# Fitting a nanobody to a helical surface

A helical surface with charged, polar and greasy side chains close together poses a chemical problem: a binder must cover the greasy ones while giving partners to the polar groups it buries. Here the surface belongs to a STAS/SEC14 domain-containing protein from Bacteroidota, and the binder is a nanobody. Nothing was measured, and every structure and outcome below is a computer prediction.

Target sequence: MKTVFEEDYLICHFDEESKVLHHIWKDKAKGDNFRKGLLKVYDTYIALKKDHPGLHWLADTRKLSVLPLADQQWLDDTWNELLFVQAGVKTHAVIIGDDAFAKYAMEKFKNTMNKRYASQQIKLETFVDEREAYDWFKKLNREG

Starting nanobody: EVQLVESGGGLVQAGGSLRLSCVASGIDLEFSALAWYRQPPGNERDWVATIGIYNENYADSVKGRFTVSRDNAKNTLYLQMNSLEPEDTATYYCWDPQRAIWGQGTLVTVSS

Computed backbone of the complex, before any changes:
Amino acid sequence: MKTVFEEDYLICHFDEESKVLHHIWKDKAKGDNFRKGLLKVYDTYIALKKDHPGLHWLADTRKLSVLPLADQQWLDDTWNELLFVQAGVKTHAVIIGDDAFAKYAMEKFKNTMNKRYASQQIKLETFVDEREAYDWFKKLNREG
Amino acid sequence: EVQLVESGGGLVQAGGSLRLSCVASGIDLEFSALAWYRQPPGNERDWVATIGIYNENYADSVKGRFTVSRDNAKNTLYLQMNSLEPEDTATYYCWDPQRAIWGQGTLVTVSS
């Protein structure tokens, strides 16, 4: 695993062995940094995918603050298109906090994505720890 | 206040080429992601190409025929379109994904 970039609000690693692009939100992620950070991970994914087909996407959101409504709408209207259509991410995991609100919000996200992107056969999963997410990706790598 | 202004659209014969421009103001293009979309008559907008800070990405339907590029000194995004087909007929839009801001569009018509 190597760090491909770091900001005061976001760190991004590439794990070549597991084929995972892994970004981790820090507690300073707010305002414009959220969208800029995601667009930077997008750019990194495009670069790495050229040499690593089947590259997995892992987001650790455990330290990410509750997002303003405008950013939630941006995720839904803009970001998901960038991620699943433009970048062509097929395998996506999110590490969430072990609390009821985080689990509820992520379940709604998964239901919306299953409806909207059903034809792309995207695999979306959530986990409460990093080990579980990596075990899932290792399983996918063996199957594909 | 971000503004995106497209130009360069027009009528072109199948097999021809055309270059579209998108002049950006209010953003530093060198450190931004920008995209081209197109809307064929009577259809939804379709993604064409995105240029990030370091990398370009293309829809499958245009790979090998279209090239996205930028000129940071002119704060201008380009779309070079080669081997045009009638199916490429659309209004082409420049788009800032971070701010969700669209340009006004420029019409490209490809005749047989």
């Amino acid at each position: 695993m190597k760090t491909v970039f770091e900001e005061d609000y976001l760190i991004c690693h590439f794990d070549e062995e597991s084929k995972v692009l892994h970004h981790i939100w820090k507690d300073k992620a707010k305002g414009d940094n959220f969208r800029k950070g995601l667009l930077k991970v997008y750019d990194t994914y495009i670069a790495l995918k050229k040499d690593h087909p089947g590259l997995h996407w892992l987001a650790d959101t455990r330290k990410l603050s509750v997002l303003p409504l405008a950013d939630q709408q941006w995720l839904d209207d803009t970001w998901n298109e960038l991620l699943f259509v433009q970048a062509g991410v097929k395998t996506h995991a999110v590490i969430i906090g072990d609390d009821a609100f985080a689990k509820y919000a992520m379940e709604k996200f998964k239901n919306t994505m299953n409806k909207r992107y059903a034809s792309q056969q995207i695999k979306l999963e959530t986990f409460v720890d990093e080990r579980e997410a990596y075990d899932w990706f290792k399983k996918l790598n063996r199957e594909g | 206040e971000v503004q995106l202004v497209e130009s360069g659209g027009g009528l072109v014969q199948a097999g021809g080429s055309l270059r579209l421009s998108c002049v950006a103001s209010g953003i530093d293009l060198e450190f931004s992601a920008l995209a081209w979309y197109r809307q064929p008559p009577g259809n939804e907008r379709d993604w064409v190409a995105t240029i990030g800070i370091y990398n370009e990405n293309y829809a499958d339907s245009v790979k090998g025929r279209f090239t996205v590029s930028r000129d940071n000194a002119k704060n201008t995004l380009y779309l070079q379109m080669n081997s045009l087909e009638p199916e490429d007929t659309a209004t082409y839009y420049c788009w800032d994904p971070q701010r969700a801001i669209w340009g006004q569009g420029t019409l490209v018509t490809v005749s047989s």

Residues are numbered sequentially along each chain, without an antibody numbering scheme. All mutations are in the nanobody, and each design is compared with the working design, the best one so far.

## Design 1

What happens with Y54->N and N55->D in CDR2? Both original residues hydrogen-bond to target D43. Y54 also rests against it, while N55 lies against target I46 and A47.

Predicted binding is greatly reduced, and the complex cannot be modelled reliably. A negative charge beside D43 may be unfavorable, though losing the aromatic ring could also matter.

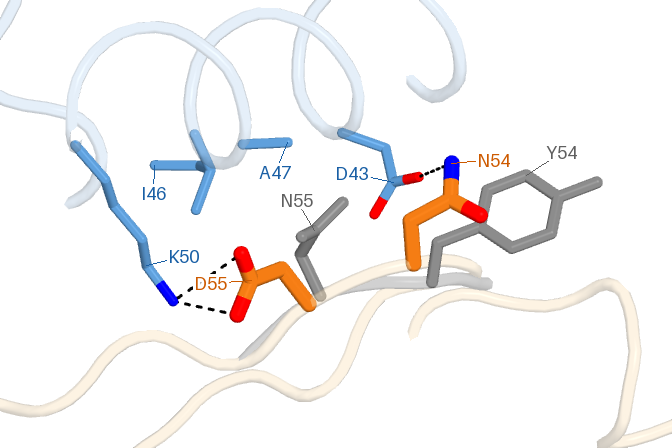
N55->D and Y54->N near target D43, I46, A47 and K50, with old side chains in gray, new ones in orange and target residues in blue. These views use one predicted model apiece and draw its polar contacts as dashes; the description keeps to bonds found in a majority of the models.

## Design 2

How do N57->M and Q98->I fare together? In CDR2, N57 touches target I46 and hydrogen-bonds to the backbone of target Q86. In CDR3, Q98 lies along target R35 and L39, bonding to R35 through its backbone.

The pair is predicted to impair binding severely. No dependable placement emerges. Both mutations swap an amide for a hydrocarbon-rich side chain, and either could be responsible.

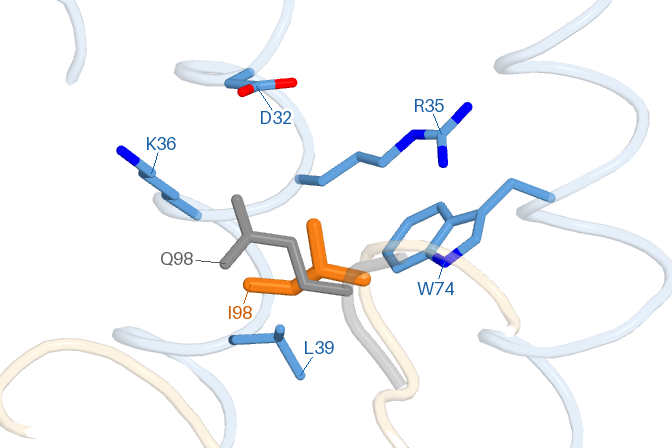
Q98->I with target D32, R35, K36, L39 and W74.

## Design 3

What follows from N55->L and R99->I? N55 bonds to both the side chain and backbone of target D43, whereas R99 in CDR3 only grazes target R35.

Affinity is expected to fall sharply, and the model finds no convincing arrangement. Leucine's side chain cannot hydrogen-bond to D43, a plausible cause, although the mutations are not tested separately.

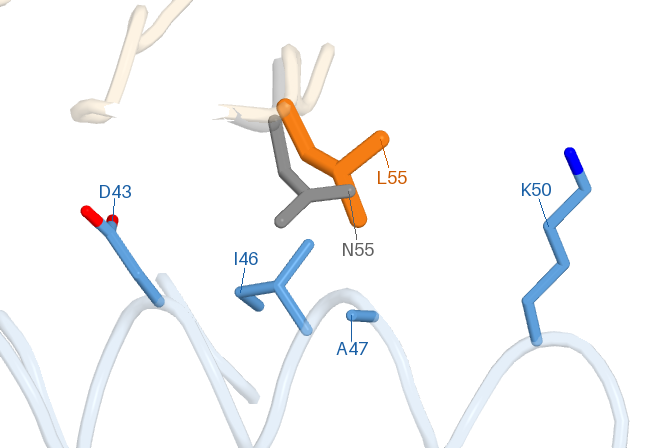
N55->L with target D43, I46, A47 and K50.

## Design 4

What does Q98->S do alone? The glutamine makes a backbone bond to target R35 and lies against R35 and L39.

Predicted binding is reduced. Serine keeps the backbone bond but loses the side-chain packing, which suggests that glutamine's reach is useful.

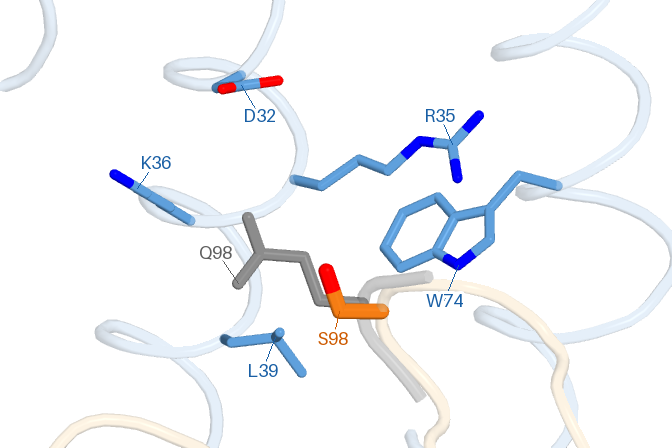
Q98->S with target D32, R35, K36, L39 and W74.

## Design 5

What if Y54->I accompanies N55->D? Y54 leans on target D43, and N55 bonds to D43 while touching target I46 and A47.

This combination is predicted to impair binding. Both backbone bonds to D43 survive, I54 touches D43 and A47, and D55 forms a salt bridge with target K50. However, position 55 loses its other bonds to D43 and its contact with I46, and the salt bridge may not repay that loss.

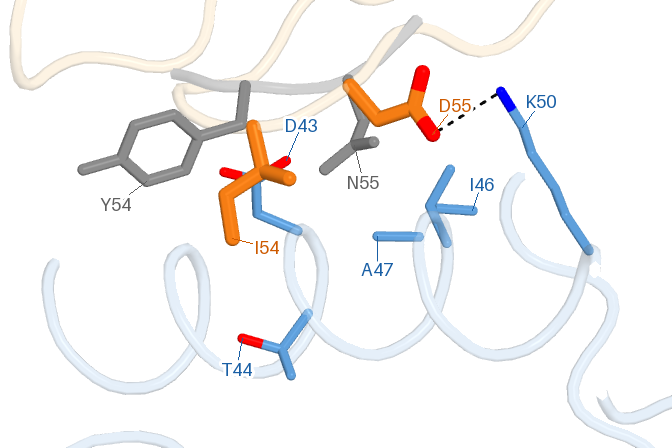
N55->D and Y54->I with target D43, T44, I46, A47 and K50.

## Design 6

What is the effect of N55->K with W95->K? N55 bonds to target D43, and the ring of W95 in CDR3 rests on target T78.

A large loss of affinity is expected, with no trustworthy model of the complex. Lysine may be too long for position 55, and at 95 it replaces a broad packing surface with a flexible, charged chain.

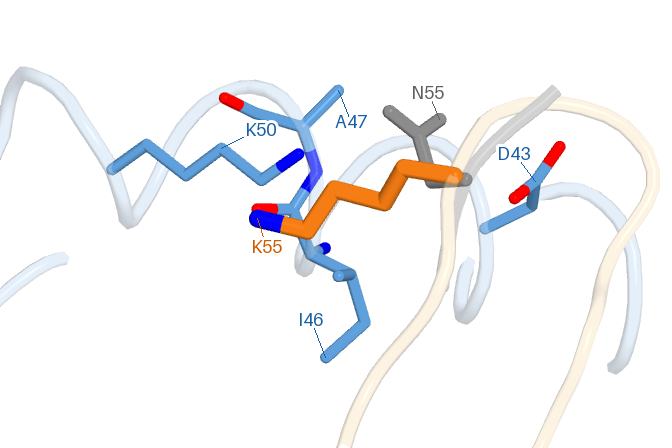
N55->K, overlaid on the earlier design's pose, with target D43, I46, A47 and K50.

## Design 7

How does N55->S fare? The asparagine hydrogen-bonds to target D43 and sits against target I46 and A47.

Predicted binding is improved, and this becomes the working design. Serine preserves the same contacts. Its small hydroxyl side chain may satisfy D43 with less crowding against the helix.

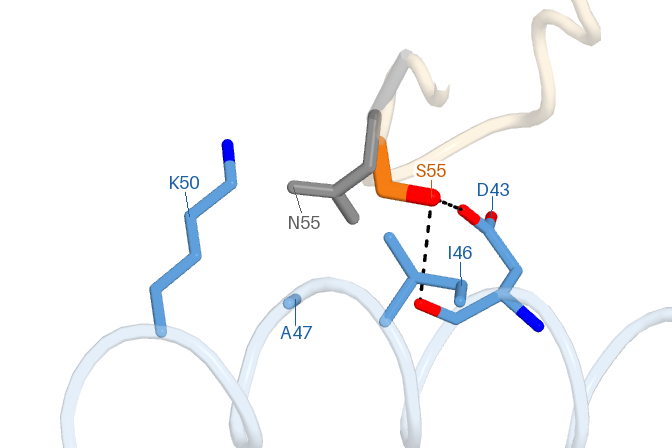
N55->S with target D43, I46, A47 and K50.

## Design 8

What does I53->T do in CDR2? I53 engages target D43 through a backbone hydrogen bond.

The mutation is predicted to impair binding strongly. Threonine retains that bond, so the contacts do not explain the result.

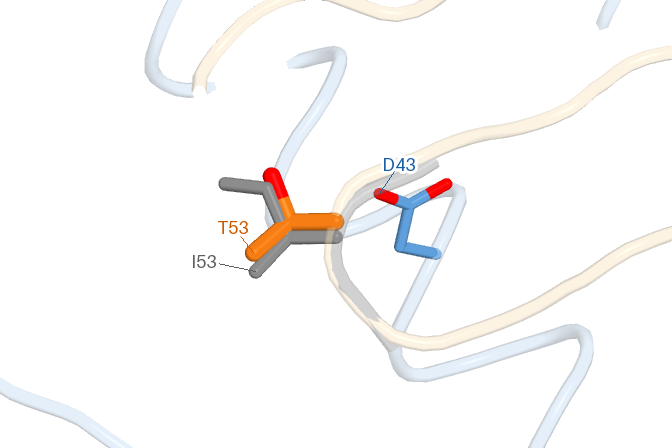
I53->T with target D43.

## Design 9

What comes of L34->M and R99->N? L34 in CDR1 has no lasting contact with the target, and R99 merely brushes target R35.

Together they are expected to enhance affinity, and both enter the working design. Neither new residue touches the target consistently. Removing a positive charge near R35 might help, as might altered packing within the nanobody, but neither mutation can be credited alone.

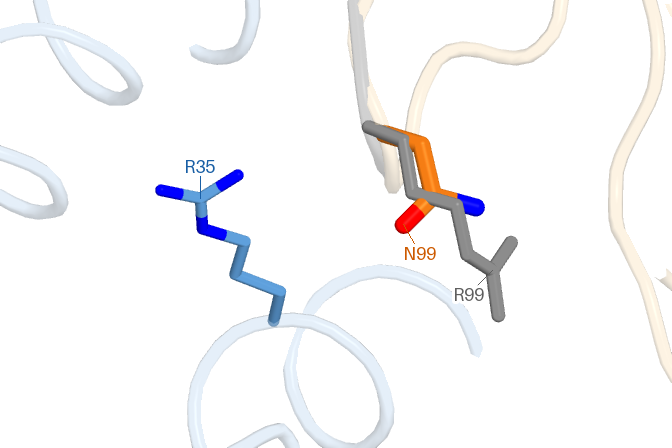
R99->N with target R35.

## Design 10

How do T50->Y and N57->L affect CDR2? T50 touches target Y42 and hydrogen-bonds to target Q86. N57 touches target I46 and bonds to the Q86 backbone.

Predicted binding is much reduced. Y50 contacts Y42 and I46 and bonds to target D43, while L57 still meets I46. Both positions lose their bonds to Q86, however, which probably outweighs the gains.

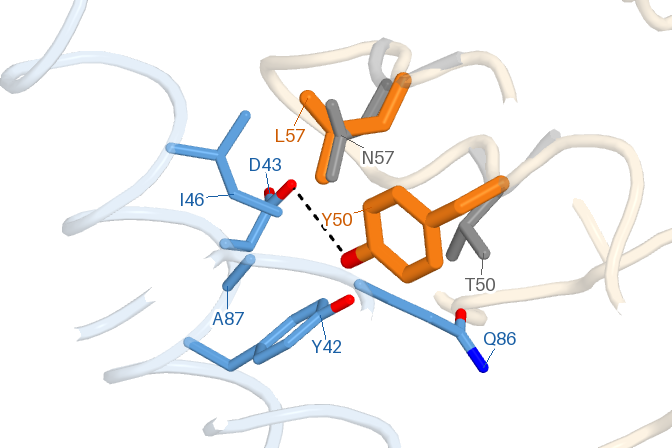
T50->Y and N57->L with target Y42, D43, I46, Q86 and A87.

## Design 11

What results from A33->F with T50->I? A33 in CDR1 scarcely reaches target L39, and T50 contacts target Y42 and bonds to Q86.

This design is expected to reduce affinity substantially. F33 meets target L39 and D43, but nanobody P97 loses its contact with L39. I50 stays against Y42 without the Q86 bond. An oversized ring, the missing hydroxyl or both may be responsible.

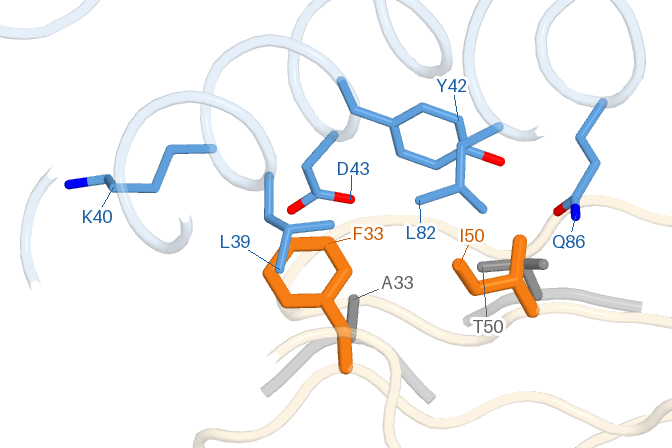
T50->I and A33->F with target L39, K40, Y42, D43, L82 and Q86.

## Design 12

What does S55->K do alone? The serine bonds to target D43 and nestles against target I46 and A47.

Lysine is predicted to impair binding severely, and the nanobody's placement becomes uncertain. Although its charge complements D43, its length probably does not suit this close approach.

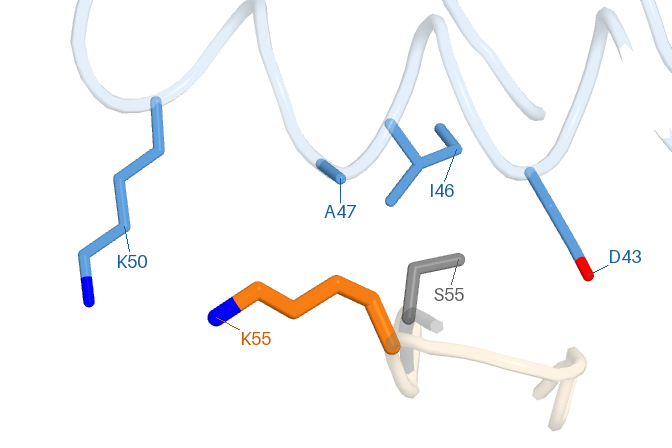
S55->K with target D43, I46, A47 and K50.

## Design 13

What happens when A33->L is paired with I53->T? A33 makes only glancing contact with target L39, and the I53 backbone bonds to target D43.

The pair is predicted to improve binding, and the working design takes both. L33 fits against target L39 and Y42, while T53 keeps the backbone bond. Since I53->T alone was unfavorable in design 8, the new hydrophobic packing is the likelier source of the gain, though A33->L is never tested alone.

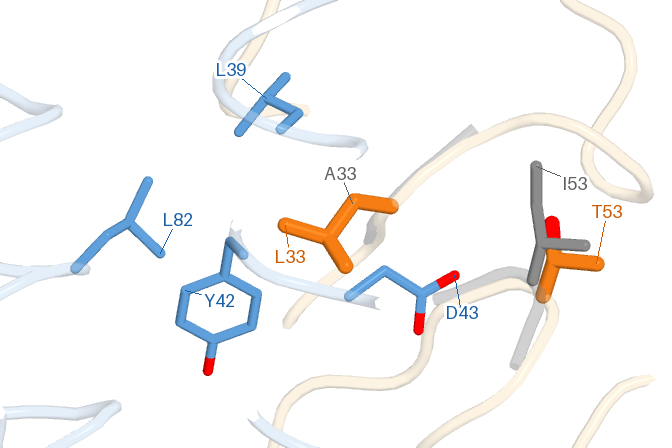
A33->L and I53->T with target L39, Y42, D43 and L82.

## Design 14

How do S55->T and Q98->S fare? S55 bonds to target D43 and touches I46 and A47. Q98 now lies against target K36 and L39, with its backbone bonded to R35.

Predicted binding is sharply reduced. T55 keeps serine's contacts and also presses on D43, perhaps crowding it. S98 loses its packing, as in design 4, so threonine's share of the loss is unclear.

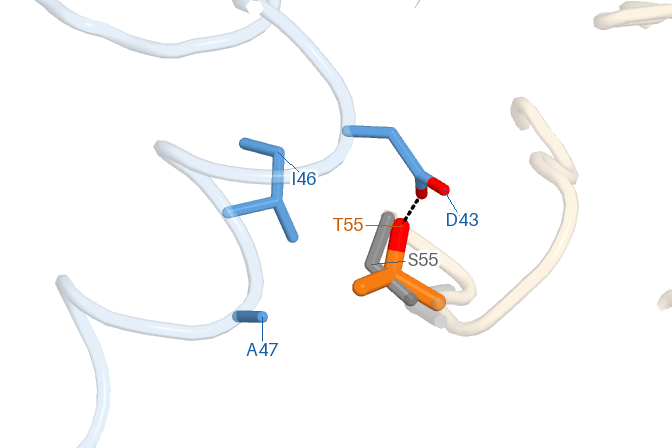
S55->T with target D43, I46 and A47.

## Design 15

What is the effect of G52->S in CDR2? The glycine makes only marginal contact with target D43.

Affinity is expected to drop greatly. S52 touches D43 and hydrogen-bonds to it, but nanobody Y54 and S55 lose their backbone bonds to D43, and N57 loses a bond it has acquired to target Y42. Even a small side chain here seems to disturb the loop's fit.

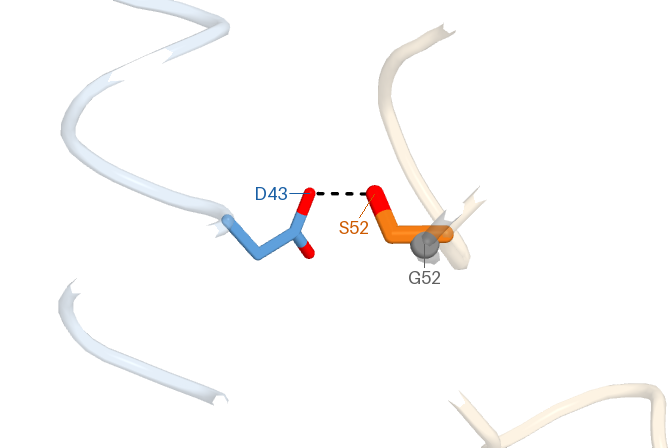
G52->S with target D43.

## Design 16

What follows from T53->S and S55->L? Both original residues bond to target D43 through their backbones. S55 adds a side-chain bond and touches target I46 and A47.

These mutations are predicted to impair binding heavily. S53 keeps its bond, but L55 retains only the packing against I46 and A47. Nanobody Y54 also loses its bond to D43, and N57 its bond to target Y42. Leucine probably disrupts the polar network, although a contribution from S53 cannot be excluded.

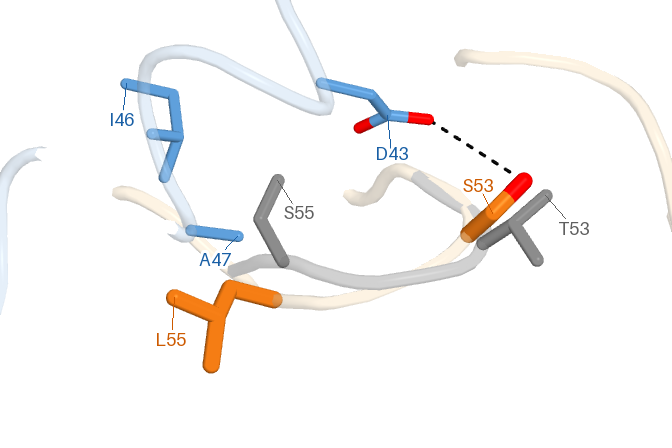
S55->L and T53->S with target D43, I46 and A47.

## The resulting nanobody

The best design overall is design 13, which carries A33->L, L34->M, I53->T, N55->S and R99->N. Its predicted binding is greatly improved over the start, and its interface is modelled with confidence.

Final sequence: EVQLVESGGGLVQAGGSLRLSCVASGIDLEFSLMAWYRQPPGNERDWVATIGTYSENYADSVKGRFTVSRDNAKNTLYLQMNSLEPEDTATYYCWDPQNAIWGQGTLVTVSS

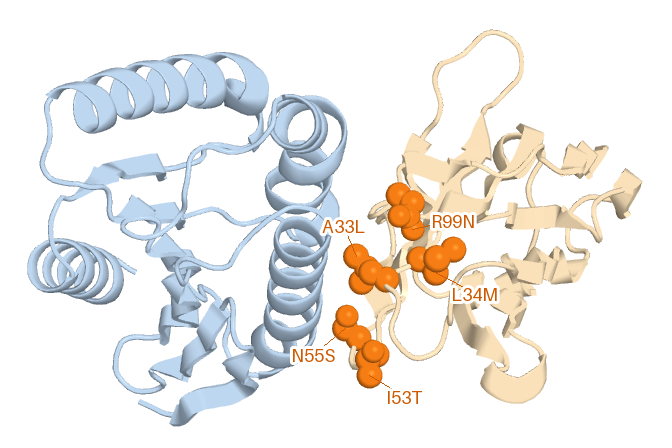
The whole final complex, with the target in pale blue, the nanobody in pale orange and side chains that differ from the start as orange spheres.

## What this target wants

The predictions favor a CDR2 loop that cradles target D43 with the backbones of residues 53 to 55. Glycine at 52 appears to leave the necessary room, and small, polar serine is the preferred residue tried at 55.

Around target Y42 and Q86, the favored designs keep hydrogen-bonding side chains at nanobody T50 and N57, with framework Y37 and W47 also bonding to Q86. They cover target L39 and Y42 with a medium-sized hydrophobic residue, leucine at 33. In CDR3, they retain W95 against target T78, the P97 backbone bond to target W74, and Q98, long enough to reach target K36 and L39.

The predictions disfavor adding a side chain at 52, placing bulk or charge at 55, shortening 98, and trading the bonds to Q86 for extra packing. A new contact appears to help only when the surrounding hydrogen bonds survive.